Side-chain replacements in a nanobody against ApaG

Exposed β-strands flanked by loops pose an awkward chemical problem. Polar groups are already comfortable in water, so a binder has to give them new partners as it covers them, while also fitting against the hydrophobic side chains scattered among them. The surface in question belonged to the Co2+/Mg2+ efflux protein ApaG from Flavobacteriia, and the binder was a 122-residue nanobody (VHH). All structures and binding effects here were predicted by evaluating modelled interfaces, and none was measured.

Target: MTRKTINNIKISVKTNFRDDVSDVNHGSYLYNYRIVIQNLGINEIQLLRRYWKIEHLNHGASIVSGEGVVGEQPILQQNEVFAYMSGCQMIAPIGRMSGYYTFKDLVTGEVFPVEIPAFQLVYPAIMN

Starting nanobody: QVQLQESGGGLVQPGGSLRLSCSASGSVLSILDGGWYRQALGKQRELVANILGGGRTNYIDSVKGRFTISRDNAKNMVYLQMNSLKPEDTAVYFCNAVIMTRGPNQLIDKYWGQGTQVTVSS

A model of the two together, with the target as the first chain:
């Protein structure tokens, strides 16, 4: 599990390799990731947008960005938690995801980025 | 909630062509990997071709140069163009796909179609 707290917003990430749907012999490495976001601040906040950089070792990188996460723009009161699960396809046995969410403080109107803790996606057979 | 349906099979003469289509319906966010398998009478199901999320394609040697796999992610379709068909290509052809579903948890699962018969008459 990888976690980070910035501007009183705690972000935790857990990944899971999906052997059952991967095709490693043809270069398809599939992972789920679960993200937990907690508002540790006092003011109500809303997640507006996501930005992801997805890197495949020796195979380049791509950007995924858009509104919300999993079709939602959750609003979080103090201490409220939002969790979601999504997935990523890697074309190499080692990859890395990094990025940020854009939040709005619904009390002050300020819009600000919160870094998502970078995490590696490593095919288990090579982790040693 | 996701279903795959094949179409485009049939009877064709040696040297002819067919185009198989696989339509993914239901709560489909994206097709990550697509593929075509075939099973001849009395044989085990075998991979024919696949196309991965990055666009990389793989073919078994016996179909290389004759078959082309492709996809249209906007339409949730996977295709197999089969040219220069031979009697040994006679089989039931099955679509397979790895699909990410829509929803508050975007799940990844593998799905199979019911198959479509391809018969190449001698």
């Amino acid at each position: 599990m990888t976690r980070k707290t910035i501007n009183n917003i705690k972000i935790s990430v857990k990944t899971n390799f999906r052997d059952d749907v991967s095709d490693v012999n043809h270069g398809s490495y599939l992972y789920n990731y679960r993200i937990v976001i907690q508002n540790l601040g006092i003011n109500e906040i809303q997640l507006l947008r996501r930005y992801w950089k997805i890197e495949h070792l020796n195979h380049g990188a791509s950007i995924v960005s858009g509104e919300g996460v999993v079709g939602e723009q959750p609003i979080l009161q103090q201490n409220e938690v939002f969790a979601y699960m999504s997935g990523c396809q890697m074309i190499a046995p080692i990859g890395r995801m990094s990025g940020y969410y854009t939040f709005k403080d619904l009390v002050t109107g300020e819009v600000f980025p919160v870094e998502i803790p970078a995490f590696q996606l490593v095919y288990p057979a090579i982790m040693n | 909630q996701v279903q795959l349906q094949e179409s485009g099979g049939g009877l064709v003469q040696p040297g002819g062509s067919l185009r198989l289509s696989c339509s993914a319906s239901g709560s489909v966010l994206s097709i990550l990997d697509g593929g075509w398998y075939r099973q001849a009478l009395g044989k085990q199901r075998e991979l024919v071709a696949n196309i991965l999320g990055g666009g990389r394609t793989n073919y078994i040697d016996s179909v290389k140069g004759r078959f082309t796999i492709s996809r249209d992610n906007a339409k949730n379709m996977v295709y197999l163009q089969m040219n220069s068909l031979k009697p040994e290509d006679t089989a039931v052809y099955f679509c397979n796909a790895v699909i990410m579903t829509r929803g508050p948890n975007q799940l990844i699962d593998k799905y199979w179609g019911q198959g479509t018969q391809v018969t190449v008459s001698s």

Numbering runs sequentially along each chain, without an antibody numbering scheme. In the starting model, the nanobody's CDR3 lay along target strand residues M85 to G87 and reached target R18 and V21. CDR1 hydrogen-bonded to target S28 and Q89, while CDR2 met target D23 and H26. Every replacement was made in the nanobody, on the best design up to that point, called the parent sequence.

Candidate 1. G53->I and N58->D were tried together in CDR2, where G53 had grazed target Q89 and N58 had rested against target H26. Binding dropped sharply, per the model. No reliable pose emerged, so there were no new contacts to read. A branched side chain in place of glycine or the added negative charge could have been responsible.

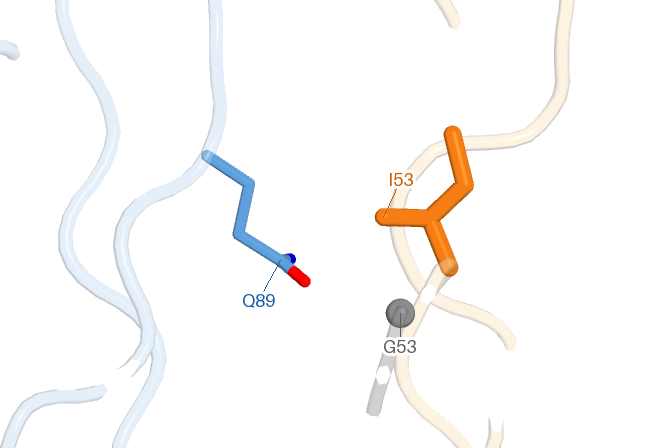
G53->I near target Q89, with the old side chain in gray, the new one in orange and target residues in blue. Throughout, dashed lines are the polar contacts of just the one model drawn; the discussion ignores those that don't recur across predictions.

Candidate 2. V98->T and L107->R changed CDR3, where V98 had leaned on target L30 and L107 had brushed target M85. The variant was predicted to bind less avidly than the parent sequence. T98 only skimmed target V21 and L30, R107 found no lasting partner, and binder N105 lost its packing with target M85. Threonine keeps valine's shape but trades a methyl for a hydroxyl, plausibly a poor match for hydrophobic neighbors, though the arginine may have contributed.

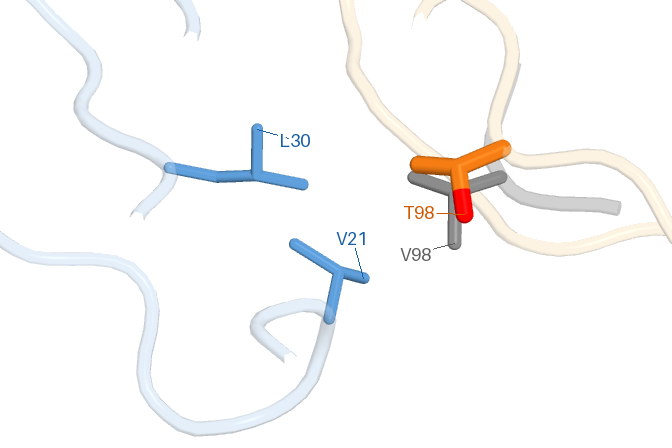
V98->T beside target V21 and L30.

Candidate 3. N58->K was paired with V98->T, replacing the residues that lay against target H26 and L30, respectively. Predicted affinity came out far behind that of the parent sequence. The model could not place the binder with confidence. Either charge at position 58 had now accompanied a large loss, but always alongside another replacement.

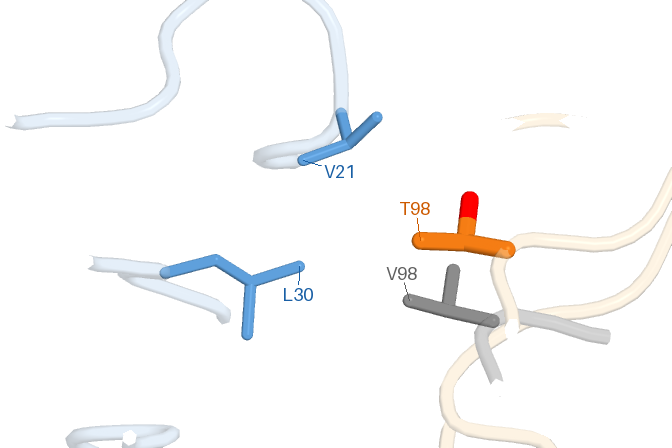
V98->T with target V21 and L30.

Candidate 4. D33->R in CDR1 came with Q106->N in CDR3. D33 had hydrogen-bonded to target S28 and Q89. Q106 had touched target V70 and S86, hydrogen-bonded to S86, and paired backbone to backbone with target M85. The computed result was a gain over the parent sequence, and both replacements were carried forward. R33 kept the bond to S28, lay against target D23 and S28, and reached the backbone of target V21. The shorter N106 gave up V70 but preserved the bonds to M85 and S86. Elsewhere, binder L32 engaged target L30 and Q89, and binder N58 bonded to the backbone of target H26, which binder L52 left. Arginine's reach may have helped, but the credit could not be divided.

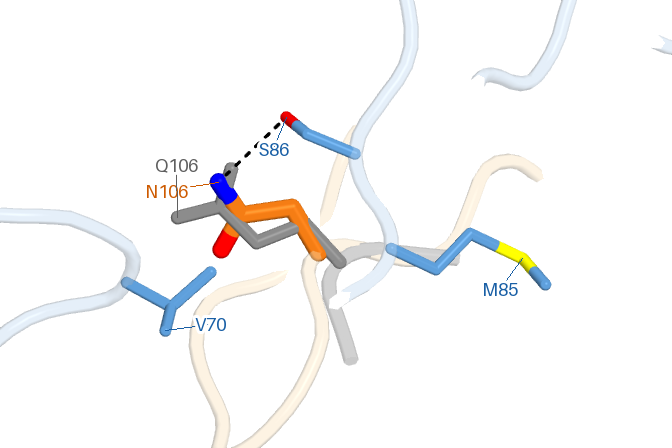
Q106->N among target V70, M85 and S86.

Candidate 5. L32->W in CDR1 was combined with P104->L in CDR3. L32 had sat against target L30 and bonded through its backbone to target Q89, while P104 had just reached target V70. The pair greatly weakened predicted binding. W32 kept those interactions and spread over target G87, C88 and Q89, but L104 had no consistent contact and binder N58 lost its bond to target H26. The larger ring may have shifted the binder, or losing proline may have loosened the loop.

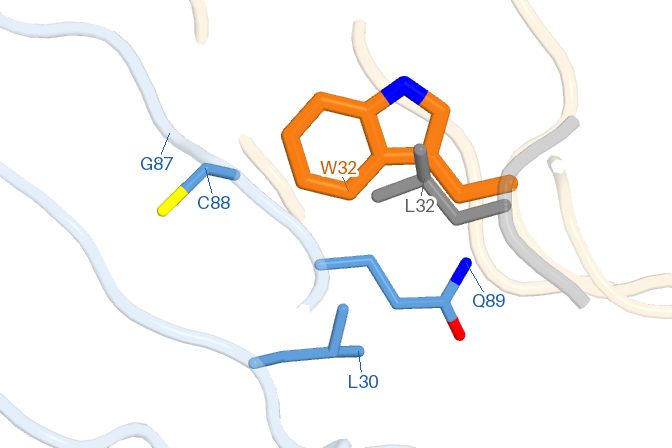
L32->W against target L30, G87, C88 and Q89.

Candidate 6. G103->N was tried alone, at a CDR3 position that had only grazed target V70. Binding fell steeply, per the model. N103 made no stable contact. Binder N105 lost its hold on target M85, and binder N106 lost its backbone pairing with that residue. New packing by binder L52 and L107 evidently did not compensate. Glycine allows backbone angles that other residues find costly, and the loop probably needed that freedom to meet the strand.

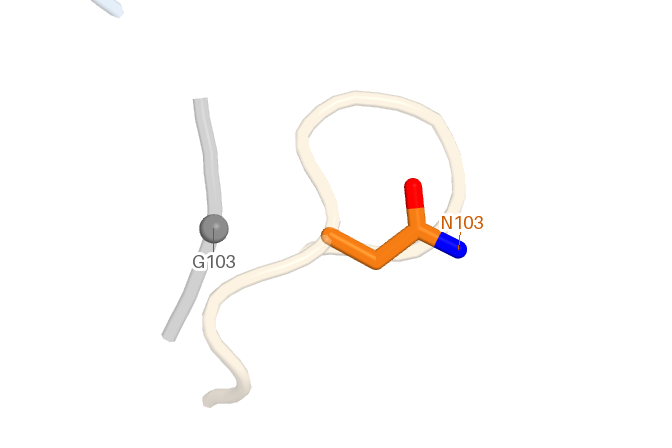
G103->N with the old binder laid onto the new pose and no target residue close enough to draw.

Candidate 7. P104->R and N105->L replaced the proline that skimmed target V70 and the asparagine that lay against target M85 and bonded to its backbone. The variant was expected to bind much less avidly than the parent sequence. R104 formed a salt bridge with target E72 and touched target F82, while L105 still lay against M85 but could not hydrogen-bond through its side chain. An exposed salt bridge may have been poor compensation for losing that bond and the proline's rigidity.

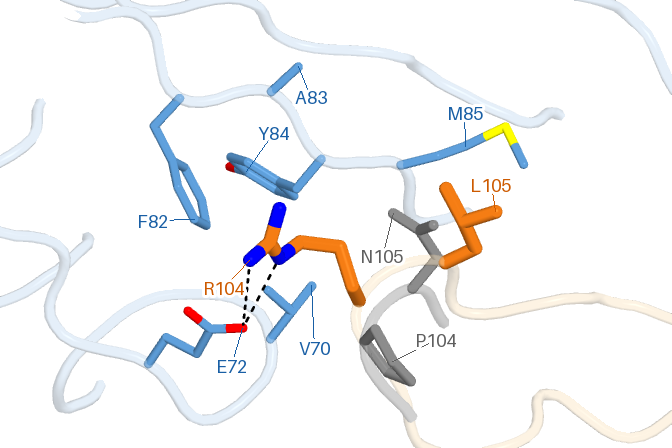
P104->R and N105->L near target V70, E72, F82 and M85.

Candidate 8. G103->I put a branched hydrophobic residue in place of the glycine at the fringe of target V70. Modelled affinity came out well behind that of the parent sequence. No trustworthy pose was found. With a polar and a nonpolar replacement both faring badly, backbone geometry seemed the likeliest explanation.

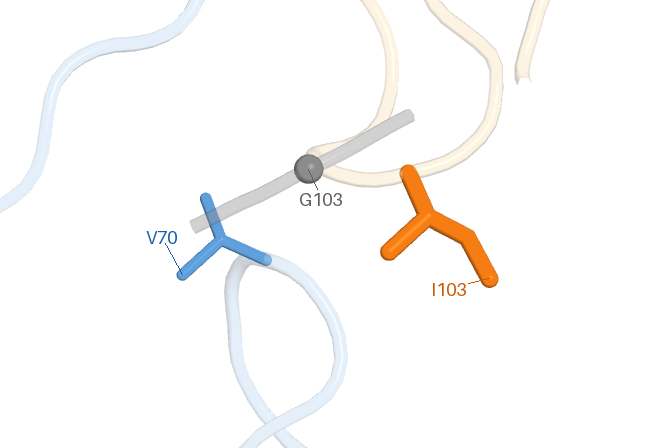
G103->I near target V70.

Candidate 9. N106->W replaced the asparagine that paired with the backbone of target M85 and both touched and hydrogen-bonded to target S86. The prediction was a large loss relative to the parent sequence. W106 kept the backbone pairing and reached target V70, but no longer engaged S86. This suggested that an amide partner for the serine was worth more than extra hydrophobic bulk.

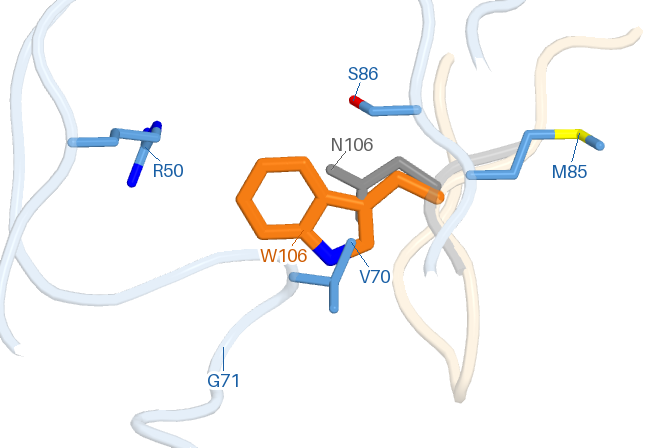
N106->W among target R50, V70, M85 and S86.

Candidate 10. N106->L exchanged the same partner of target M85 and S86 for a nonpolar residue of similar size. It severely weakened predicted binding. The complex had no dependable pose. Since leucine is close to asparagine in shape, the missing amide was a more likely cause than size.

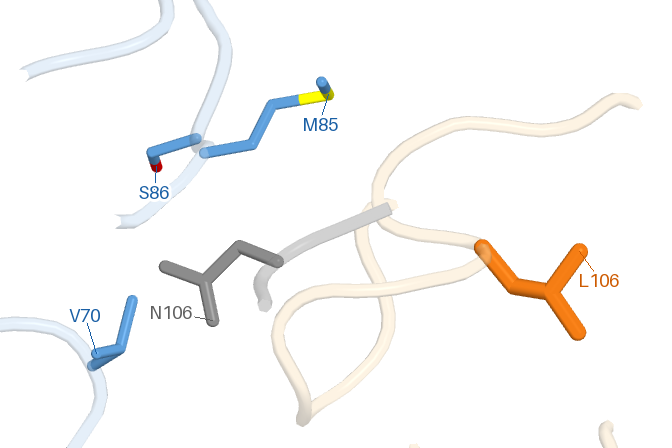
N106->L laid onto the earlier design's pose, with target V70, M85 and S86.

Candidate 11. G53->S and G55->D were tried in CDR2, where G53 had made glancing contact with target Q89 and G55 had no regular partner. Binding rose, per the model, and both replacements joined the parent sequence. S53 hydrogen-bonded to Q89, while D55 remained unengaged. Binder L52 also settled against target S28, and binder I108 against target L30. A small hydroxyl-bearing side chain suits a nearby glutamine, making serine the more obvious contributor, although an indirect effect of D55 could not be excluded.

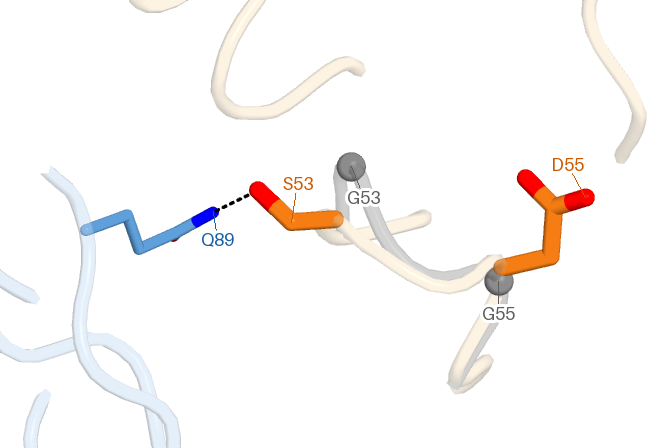
G53->S and G55->D with target Q89.

Candidate 12. L52->R and N58->E introduced charges into CDR2. L52 had rested on target S28 and Q89, and N58 had lain against target H26 while bonding to its backbone. The variant was predicted to bind far less avidly than the parent sequence. Its placement was too uncertain to interpret. Burying long, charged side chains may have been costly, but neither replacement could be blamed individually.

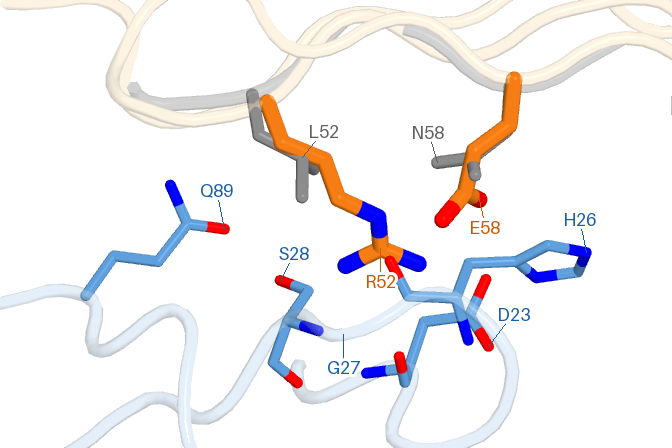
L52->R and N58->E laid onto the earlier design's pose, near target D23, H26, S28 and Q89.

Candidate 13. N105->L was tested by itself, removing the amide that bonded to the backbone of target M85 and lay against that residue. Computed affinity came out far behind that of the parent sequence. L105 kept only marginal contact with M85, although binder R56 gained packing with target I91. The backbone bond therefore looked important, and this replacement alone could have accounted for the loss in candidate 7.

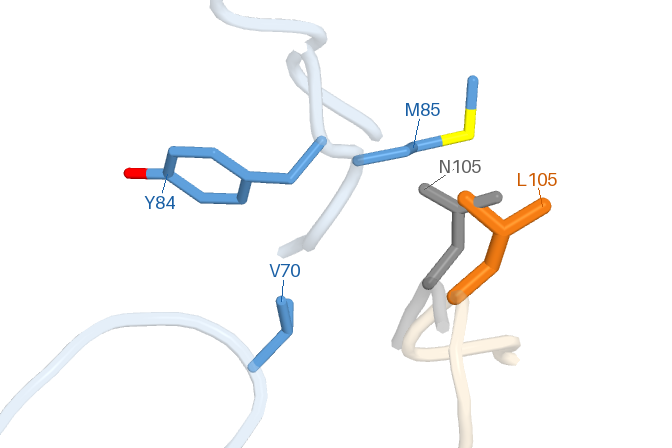
N105->L near target V70, Y84 and M85.

Candidate 14. G54->L added a side chain at a CDR2 position that had made no persistent target contact. The predicted result was a gain over the parent sequence, and the replacement was kept. L54 nestled against target H56, G60 and I91, and binder L52 and R56 also closed onto I91. Leucine probably filled unused space, covering hydrophobic surface without sacrificing an existing hydrogen bond.

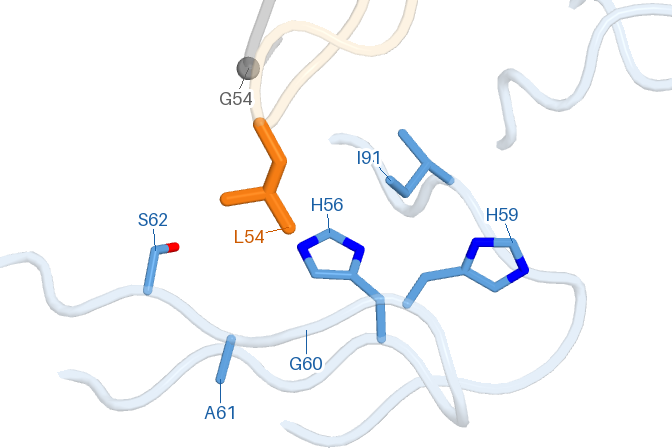
G54->L among target H56, G60 and I91.

Candidate 15. R33->L was combined with D109->I. R33 had engaged target S28 and the backbone of target V21, while D109, in CDR3, had formed a salt bridge with target R18. Together they weakened predicted binding. L33 only brushed target S28 and Q89, I109 found no partner, and binder V98 lost contact with V21. Small additions elsewhere, including binder I108 against V21, apparently could not offset the missing polar interactions.

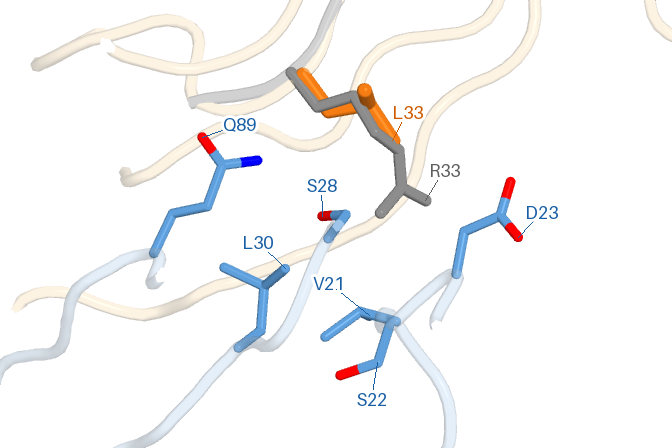
R33->L near target V21, D23, S28 and Q89.

Candidate 16. R33->N was tried alone, shortening the side chain that spanned target S28 and the V21 backbone. Binding declined, per the model. N33 hydrogen-bonded to target S28 and Q89, as the original aspartate had, but did not reach V21. Binder L32 and V98 also lost packing with target L30 and V21, respectively. Polarity alone seemed insufficient, and arginine's length, perhaps helped by its charge near target D23, was the likely advantage.

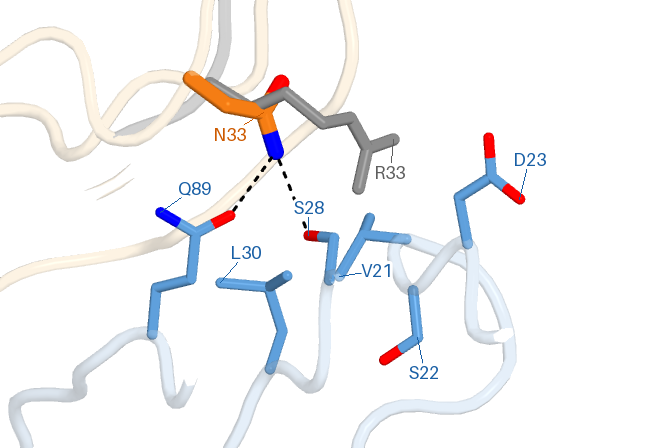
R33->N near target V21, D23, S28 and Q89.

Candidate 17. L52->G was paired with N105->L. L52 had covered target S28, Q89 and I91, and N105 had touched target M85 and bonded to its backbone. The variant was expected to bind far less avidly than the parent sequence. G52 fell out of contact, and L105 touched M85 without the bond. Binder S53 lost its bond to target Q89, while binder L47 and L54 left target H26 and H56, respectively. L52 may have supported its neighbors, but N105->L was already damaging alone, so the leucine's own worth remained uncertain.

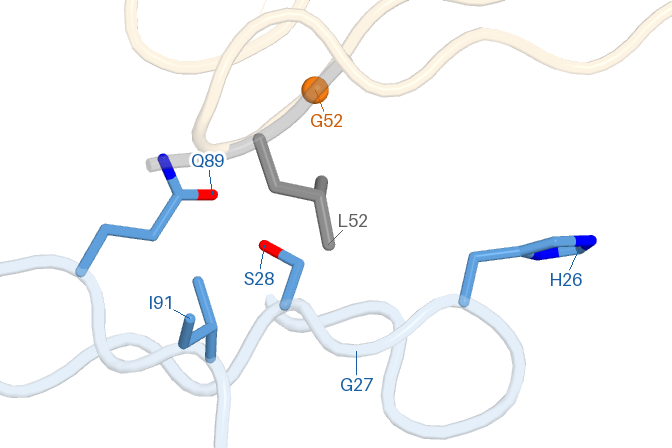
L52->G near target H26, S28, Q89 and I91.

The best design overall was candidate 14, carrying D33->R, G53->S, G54->L, G55->D and Q106->N. It had a confidently modelled interface and was predicted to bind far better than the starting nanobody.

Final nanobody: QVQLQESGGGLVQPGGSLRLSCSASGSVLSILRGGWYRQALGKQRELVANILSLDRTNYIDSVKGRFTISRDNAKNMVYLQMNSLKPEDTAVYFCNAVIMTRGPNNLIDKYWGQGTQVTVSS

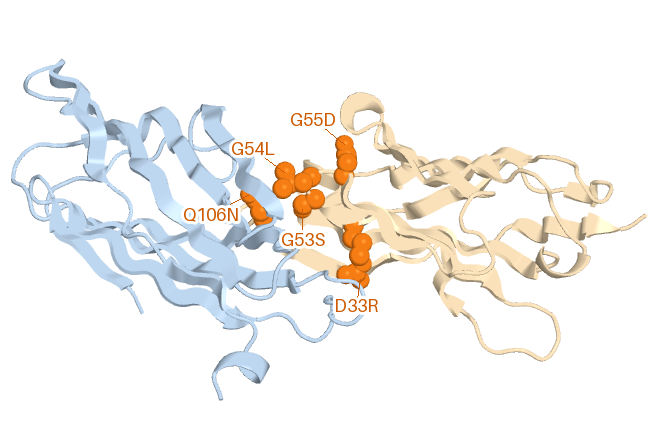
The final complex, with the target in pale blue, the binder in pale orange and the side chains that differ from the start as orange spheres.

For this target, the predictions favored amide side chains at binder positions 105 and 106, bonding to the target's M85 backbone and S86, with glycine at binder position 103 probably letting the loop fit. They also favored the long arginine at binder position 33, spanning target V21 and S28, and leucine at binder position 54, against target H56, G60 and I91.

Support for the other binder positions came only from paired replacements. It pointed to a small polar serine at 53 for target Q89, leucine at 52 beside target I91, a neutral amide at 58 for target H26, modest hydrophobic residues at 32 and 98 for target L30, and aspartate at 109 for target R18.

The predictions argued against replacing binder G103, trading hydrogen-bonding side chains for hydrophobic ones and, more tentatively, putting a charge at binder position 58. New contacts were most promising where they filled empty space and left the bonds to the target's strand intact.